# Tuning a minibinder against a putative Hahella exonuclease

A glutamate flanked by threonines marks an acidic patch on the target, a putative exonuclease from Hahella. Nearby lie a partly hydrophobic surface and an arginine-rich loop.

Target sequence: MNIGLELFKEWLTSSRVVVLDTETTGLDDQAEVIEISVMDMRGNVLFDQLVRPLNPVPPEAAEIHGVTNEKLANKPNFPDVYISLWRAIGGRTVVAYNADFDRRLLKQTCAAYRLPMIEANWQCAMNAYARYRKEPDAKRGGYRRQSLAKAAAQMGIEVYGAHRAVADCFTTVEVIRAVAALSEPAHHNTNL

Starting 64-residue binder: MNEKVKKFLEKAEKILSKIDDFDEFPDKADELEEEYLEEYGKEGYEEFSKKYHFLKLKIFRKNK

In silico complex, binder last:
């Protein structure tokens, strides 16, 4: 049994599964979410928002991701979008690529505004993909984890990047679809 | 920016940008930070640490 493959197949067939991705001001416990995208498994965008942070974006971070304080100045802050985000993800299975990161960043962003974390069943596509590939990690045990970019390359997926967080949501869905498609019985009505 | 810090950050960027094993990145990043401290002690460390955070963010974002 391939546990990663079974998770991908289950996620693809559930109407309660969404993919989430974020962009943030940093990596540490002071970082805030500044972009959130949520997509269903059919590729429909359910939420896609730039979010004005509590603290100004450092110039160094803006240089990296292109999201400047000017671009954020007229955007809603996190409390303004909280209910809409809750409706997109609350009570659902939320898949993220490296989900511990996005979950932590969302939780600390909620905490910065004294808002409760939105309850969801968090699942990690990175961990599931590692279990699908079954490449041993001799140094750490278990299976090697692959970055999203590496997973996309391994599955022959071209990455299209017009929008940062939504593009990564699309890529995550495409990786899940590609893995699940390789395991399907022969498709008599498809040209492979 | 301190010239020692600049040179070390350029070295670190070259090394970290070539890592294609997801779990190797945090280990190598920590190792390079310890190497800075071993070589320079606290000289320039406040400036190094601040800029190193953003270097890590840049590479993390590309490899996400």
């Amino acid at each position: 049994m391939n546990i990663g493959l079974e998770l991908f197949k289950e996620w693809l067939t559930s109407s309660r599964v969404v993919v989430l991705d974020t962009e943030t001001t940093g990596l540490d416990d002071q970082a805030e979410v500044i972009e959130i995208s949520v997509m269903d498994m059919r590729g429909n965008v359910l939420f896609d928002q730039l979010v004005r942070p509590l603290n100004p974006v450092p110039p160094e971070a803006a240089e990296i991701h292109g999201v400047t304080n000017e671009k954020l100045a007229n955007k809603p802050n996190f409390p303004d979008v909280y209910i809409s985000l809750w409706r997109a993800i609350g009570g659902r299975t939320v898949v993220a690529y490296n989900a511990d990161f996005d979950r932590r960043l969302l939780k600390q962003t909620c905490a910065a505004y004294r808002l409760p974390m939105i309850e969801a069943n968090w699942q990690c596509a990175m961990n599931a993909y590692a279990r699908y590939r079954k490449e041993p990690d001799a140094k750490r045990g278990g299976y090697r984890r692959q970055s999203l970019a590496k997973a996309a390359a391994q599955m022959g997926i071209e990455v299209y990047g017009a929008h940062r967080a939504v593009a990564d949501c699309f890529t995550t869905v495409e990786v899940i679809r590609a893995v699940a498609a390789l395991s399907e019985p022969a498709h008599h009505n498809t040209n492979l | 920016m301190n010239e020692k810090v600049k040179k070390f950050l350029e070295k670190a960027e070259k090394i970290l940008s070539k890592i294609d094993d997801f779990d190797e990145f945090p280990d190598k990043a920590d190792e390079l930070e310890e190497e800075y401290l071993e070589e320079y002690g606290k000289e320039g460390y406040e400036e190094f640490s601040k800029k190193y955070h953003f270097l890590k963010l840049k590479i993390f974002r590309k490899n996400k």

All structures and binding changes here are computed by a model rather than measured. Each variant is built from and compared with the template, meaning the best design so far. Replacements are always in the binder.

## Variant 1

What do p.Phe54Val, p.Lys56Gln and p.Lys64Val do together? In the third helix, Phe54 rests on target Pro58, Glu60 and Ala61, and Lys56 grazes target Leu27. Terminal Lys64 forms a salt bridge with target Asp21.

The variant is a poorer predicted binder. It cannot be placed reliably, so lost aromatic packing and charge pairing are only plausible causes.

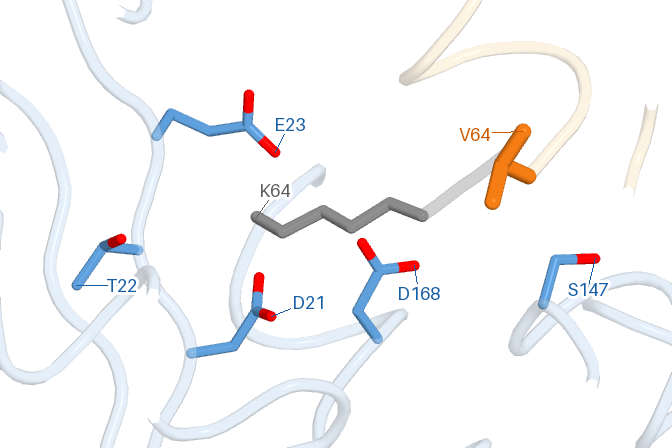
The p.Lys64Val replacement is overlaid on the template's pose (old side chain gray, new orange), with target Asp21, Thr22 and Glu23 in blue. Throughout, dashed lines are the polar contacts of just the one model drawn; a bond that most other predictions lack is treated as absent in the text.

## Variant 2

What follows from p.Lys50Gln, where the third-helix lysine just brushes target Glu60?

It is predicted to be neutral, and the template stays. Gln50 makes no lasting contact, but binder Lys51 now pairs with target Glu60, perhaps compensating.

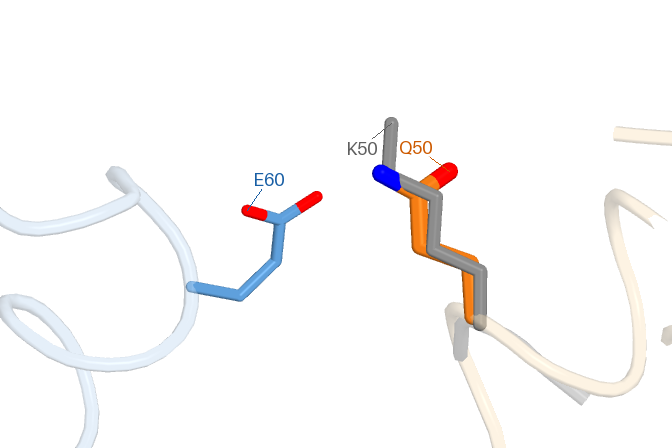
The p.Lys50Gln replacement appears with target Glu60.

## Variant 3

How do p.Glu24Val, p.Phe54Ser and p.Leu57His fare? Second-helix Glu24 skims target Arg140, Phe54 covers the target's Pro58 patch, and third-helix Leu57 nestles against target Gly26, Leu27, Ala61 and Ile64.

The modelled interface deteriorates sharply, leaving no dependable pose. Making two hydrophobic contact residues polar is the likely cost.

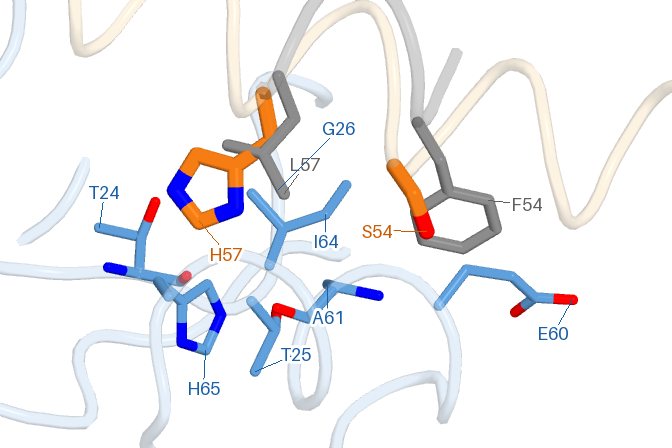
Replacements p.Leu57His and p.Phe54Ser appear with target Gly26, Glu60, Ala61 and Ile64.

## Variant 4

What happens with p.Phe60Lys, which replaces a third-helix ring lying against target Leu27 and Phe101?

Predicted binding is essentially unchanged, and the template is kept. Lysine touches the same residues, suggesting that its hydrocarbon stem can stand in for the ring.

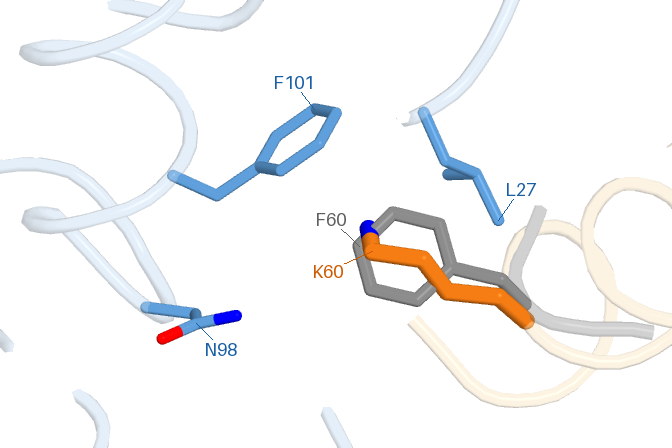
The p.Phe60Lys replacement is shown with target Leu27, Asn98 and Phe101.

## Variant 5

What does p.Leu57Phe do where leucine meets target Gly26, Leu27, Ala61 and Ile64?

The variant is a far better predicted binder and becomes the template. The ring reaches target Thr25 and His65, probably filling space that leucine leaves open. Binder Asp20 and His53 gain hydrogen bonds, while binder Arg61 loses one.

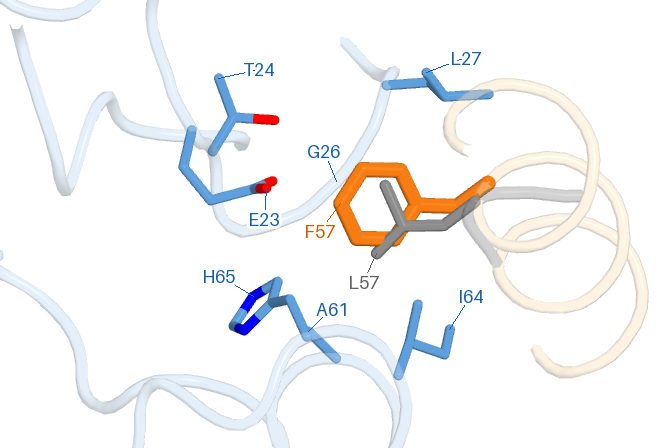
The p.Leu57Phe replacement is drawn with target Gly26, Leu27, Ala61, Ile64 and His65.

## Variant 6

What comes of p.Glu24Val, p.Asp27Glu and p.Asn63Phe? Glu24 grazes target Arg140, second-helix Asp27 pairs with that arginine, and Asn63, ending the third helix, brushes target Ser147 and Leu148.

The modelled interface improves, and all three join the template. Glu27 pairs with both target Lys139 and Arg140, Phe63 leans on target Ser147, and Val24 stays peripheral. Glutamate's longer reach or the added packing may help, but neither is isolated.

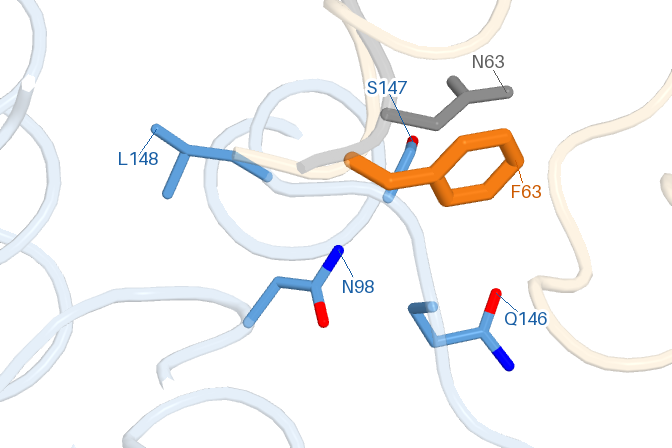
The p.Asn63Phe replacement appears with target Asn98, Ser147 and Leu148, the old binder overlaid on the new pose.

## Variant 7

How does the design respond to p.Ser17Gly, p.Phe54Asn and p.Phe57Tyr? First-helix Ser17 has no stable target contact, while both rings rest on target Ala61 and its surroundings.

It underperforms badly in silico, with no trustworthy pose. Polar groups may suit this surface poorly, and glycine may loosen the helix.

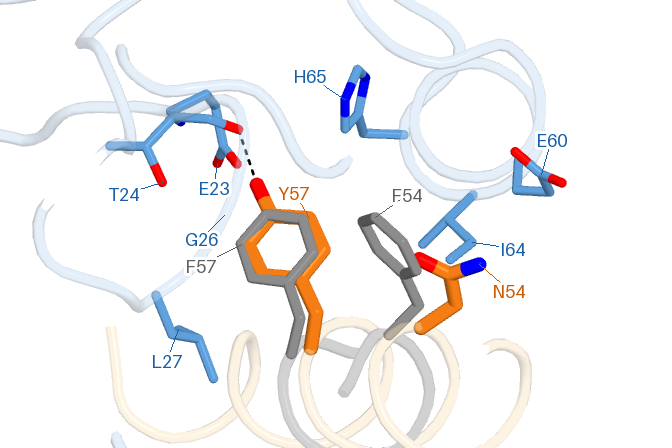
Replacements p.Phe57Tyr and p.Phe54Asn appear with target Gly26, Leu27, Glu60 and His65.

## Variant 8

What about p.Val24Gln, p.Phe57Met and p.Lys58Ala? Val24 skims target Arg140, Phe57 spans the pocket between target Thr25 and His65, and neighboring Lys58 lies on target Ile64.

The set is predicted to be strongly deleterious. Most contacts persist, but Met57 misses target His65. A flexible chain may fill the pocket less well than a ring, though shortening Lys58 could also contribute.

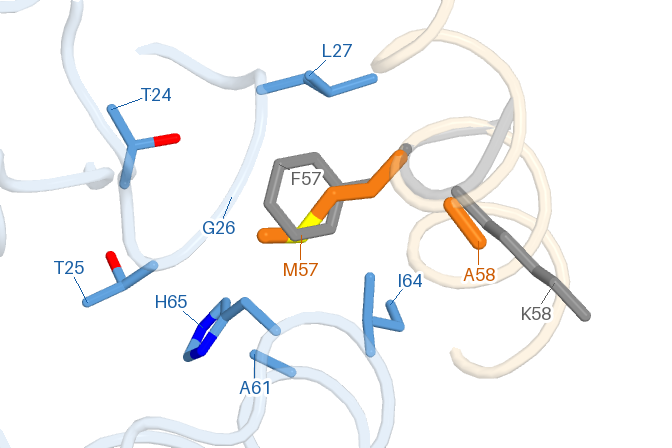
Replacements p.Phe57Met and p.Lys58Ala are shown with target Thr25, Ile64 and His65.

## Variant 9

Where do p.Phe57Leu, p.Lys62Glu and p.Phe63Tyr lead? Phe57 occupies its pocket, Lys62 and Phe63 touch target Ser147, and Lys62 shares a backbone hydrogen bond with target Leu148.

They give a much poorer predicted binder, whose placement is uncertain. Undoing the replacement from variant 5 probably explains part of this.

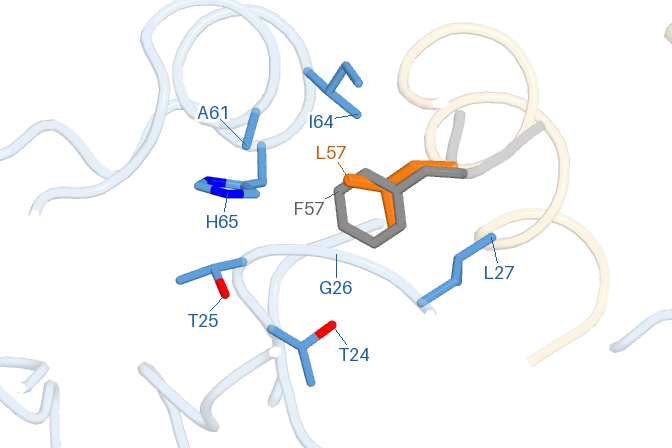
The p.Phe57Leu replacement appears with target Thr25, Leu27, Ile64 and His65.

## Variant 10

What if p.Phe57Leu comes with p.Asp21Tyr and p.Glu27Asp? Phe57 reaches target Thr25 and His65, the binder's loop residue Asp21 pairs with target Arg144, and Glu27 bridges target Lys139 and Arg140.

This variant underperforms in silico. Leu57 loses target Thr25 and His65, and Asp27 loses target Lys139. Those losses seemingly outweigh Tyr21's hydrogen bond to target Glu135 and its packing against target Arg144 and Gln146.

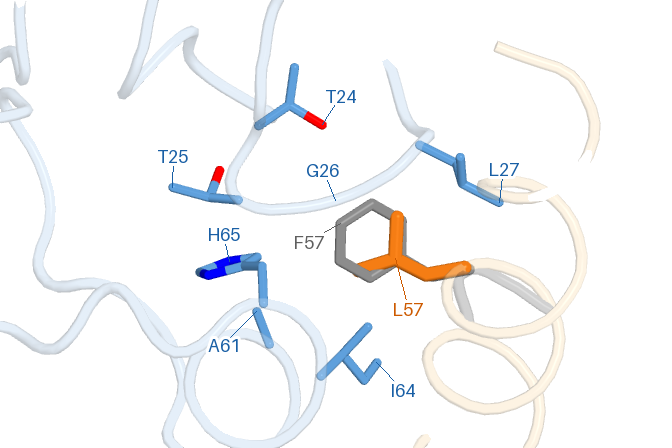
Target Thr25, Gly26, Ala61 and His65 are drawn around p.Phe57Leu.

## Variant 11

How do p.Phe22Tyr, p.Val24Glu and p.Pro26Ala, all in the second helix, affect the design? Phe22 contacts target Asn98, Met126 and Arg145, Val24 grazes target Arg140, and Pro26 has no persistent partner.

The variant outperforms the template in silico and takes its place. Tyr22 keeps target Met126 and Arg145, while Glu24 and Ala26 make little or no contact. Elsewhere, binder Lys50 pairs with target Glu60, and binder His53 regains target Gly26 and Leu27. Contacts at the replaced positions do not explain the gain, though alanine may steady the helix.

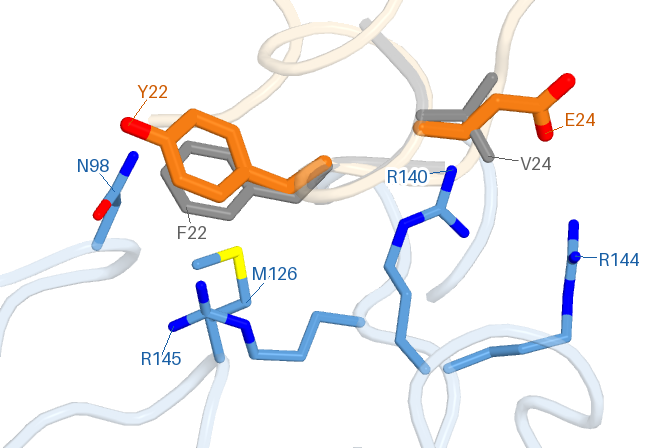
Replacements p.Phe22Tyr and p.Val24Glu appear with target Met126, Arg140 and Arg145.

## Variant 12

What results from p.Lys56Arg, p.Arg61Glu and p.Phe63Ala? Lys56 brushes target Leu27, and Phe63 contacts target Asn98 and Ser147. Third-helix Arg61 forms a salt bridge with target Glu23, the threonine-flanked glutamate, and lies along target Ile64 and His65.

The modelled interface deteriorates greatly. Glu61 puts negative charge beside target Glu23 and loses target His65, while Ala63 makes only backbone hydrogen bonds. Repulsion is a likely contributor, even though binder Lys64 takes over the salt bridge.

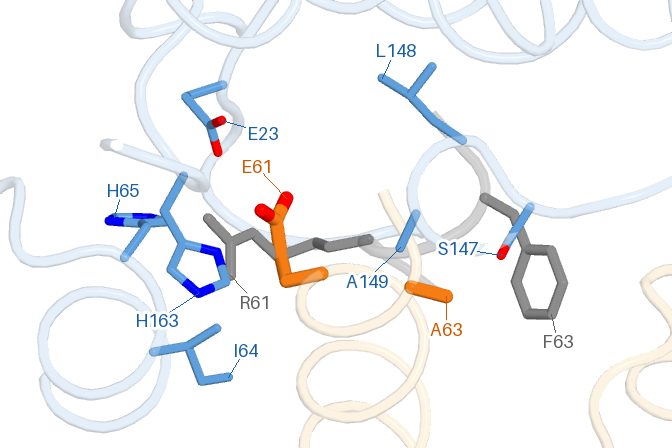
Replacements p.Arg61Glu and p.Phe63Ala are drawn with target Glu23, His65, Ser147 and Leu148.

## Variant 13

How do p.Phe54Tyr, p.Phe57Leu and p.Lys64Tyr combine? Both phenylalanines adjoin target Ala61, and Lys64 pairs with target Asp21 and Asp102.

The result is a far poorer predicted binder. Tyr54 retains its partners, but Leu57 covers less of the pocket, and Tyr64 keeps only target Phe101. Reduced packing and two missing salt bridges probably share the blame.

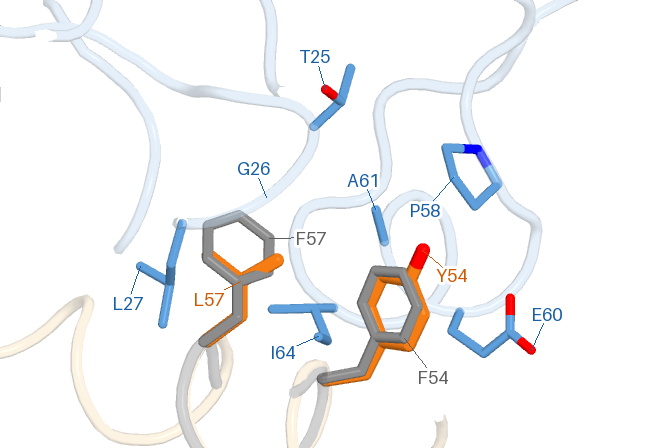
Replacements p.Phe57Leu and p.Phe54Tyr appear with target Leu27, Pro58, Glu60 and Ala61.

## Variant 14

What is the effect of p.Asp20Tyr, p.Glu24Tyr and p.Phe60Asn? Loop residue Asp20 shares a backbone hydrogen bond with target Ser147, Glu24 skims target Arg140 and Arg144, and Phe60 covers target Leu27 and Phe101.

The combination is predicted to be highly deleterious. The backbone bond survives, but Asn60 loses target Phe101, and binder Phe57 loses target Thr25. Asparagine may be too short and polar to do what lysine does at position 60, and removing two acids near a basic loop could add to the cost.

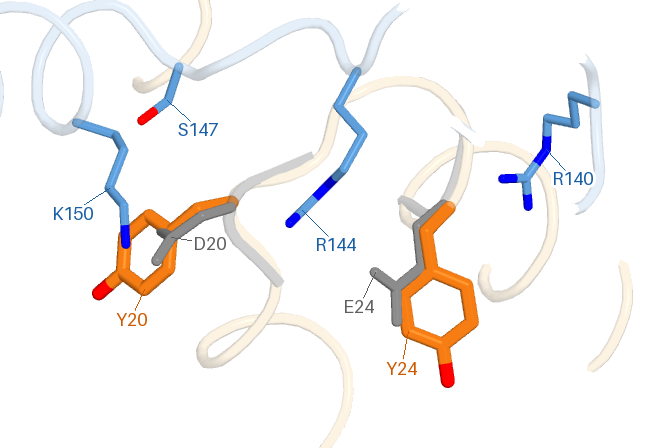
Replacements p.Asp20Tyr and p.Glu24Tyr are shown with target Arg140, Arg144, Ser147 and Lys150.

## Variant 15

What changes with p.Asp23Ala, p.His53Lys and p.Lys56Trp? Second-helix Asp23 pairs with target Arg145, third-helix His53 touches target Gly26 and bonds to the backbone of target Leu27, and Lys56 grazes that leucine.

In silico, the variant underperforms by a wide margin. Trp56 settles against target Leu27, but Ala23 and Lys53 hardly reach the target. The new packing apparently cannot repay the lost polar contacts.

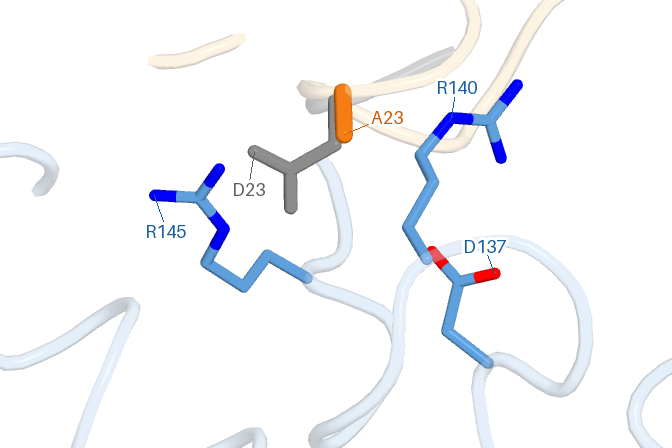
The p.Asp23Ala replacement appears with target Asp137, Arg140 and Arg145.

## Variant 16

What do p.Tyr22Thr, p.Phe54Asn and p.Arg61Gln bring? Tyr22 rests on target Met126 and Arg145, Phe54 covers the target's Pro58 patch, and Arg61 pairs with target Glu23.

The modelled interface deteriorates severely, and no reliable pose emerges. Removing two rings and a charge plausibly weakens three separate contact points.

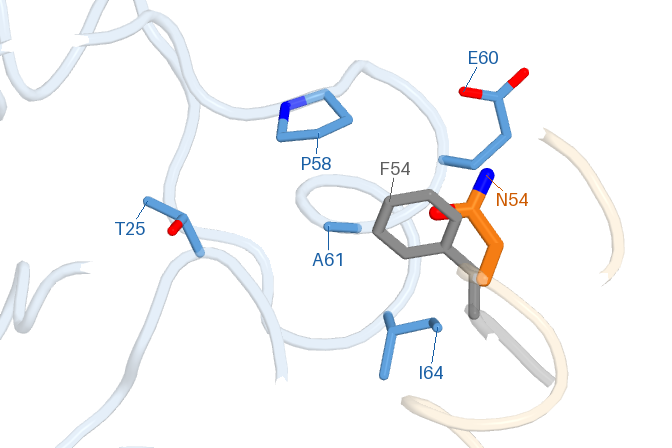
The p.Phe54Asn replacement is drawn with target Pro58, Glu60 and Ala61.

## Which design comes out best?

Variant 11 does, and it is a far better predicted binder than the starting design. It carries p.Phe22Tyr, p.Pro26Ala, p.Asp27Glu, p.Leu57Phe and p.Asn63Phe, with position 24 back at glutamate.

Final sequence: MNEKVKKFLEKAEKILSKIDDYDEFAEKADELEEEYLEEYGKEGYEEFSKKYHFLKFKIFRKFK

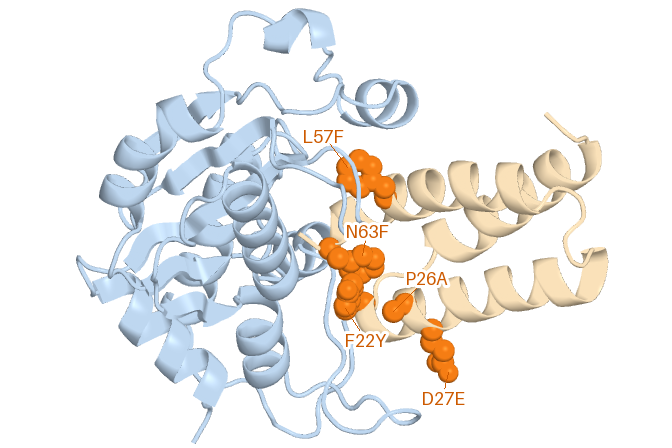
The final complex shows the target in pale blue and the binder in pale orange, with side chains that differ from the start as orange spheres.

## What does this target want from a binder?

The predictions most clearly favor phenylalanine at binder position 57, spanning the pocket between target Thr25 and His65. It is the only gain traced to a single replacement. Nearby, they favor keeping Phe54 and a side chain with ample hydrocarbon at position 60, where phenylalanine and lysine both serve.

Around this core, combined replacements suggest a preference for complementary charge. Binder Arg61 and Lys64 meet the target's acidic Glu23, Asp21 and Asp102, while binder Asp23 and Glu27 meet the target's basic Lys139, Arg140 and Arg145. Aromatic residues at binder positions 22 and 63, along with His53 and Ala26, belong to the favored design, although their separate contributions are unknown.

The predictions argue against smaller or more polar side chains at binder positions 54 and 57, an acid at 61, and removing the charges that pair with the target's acidic patch and basic loop.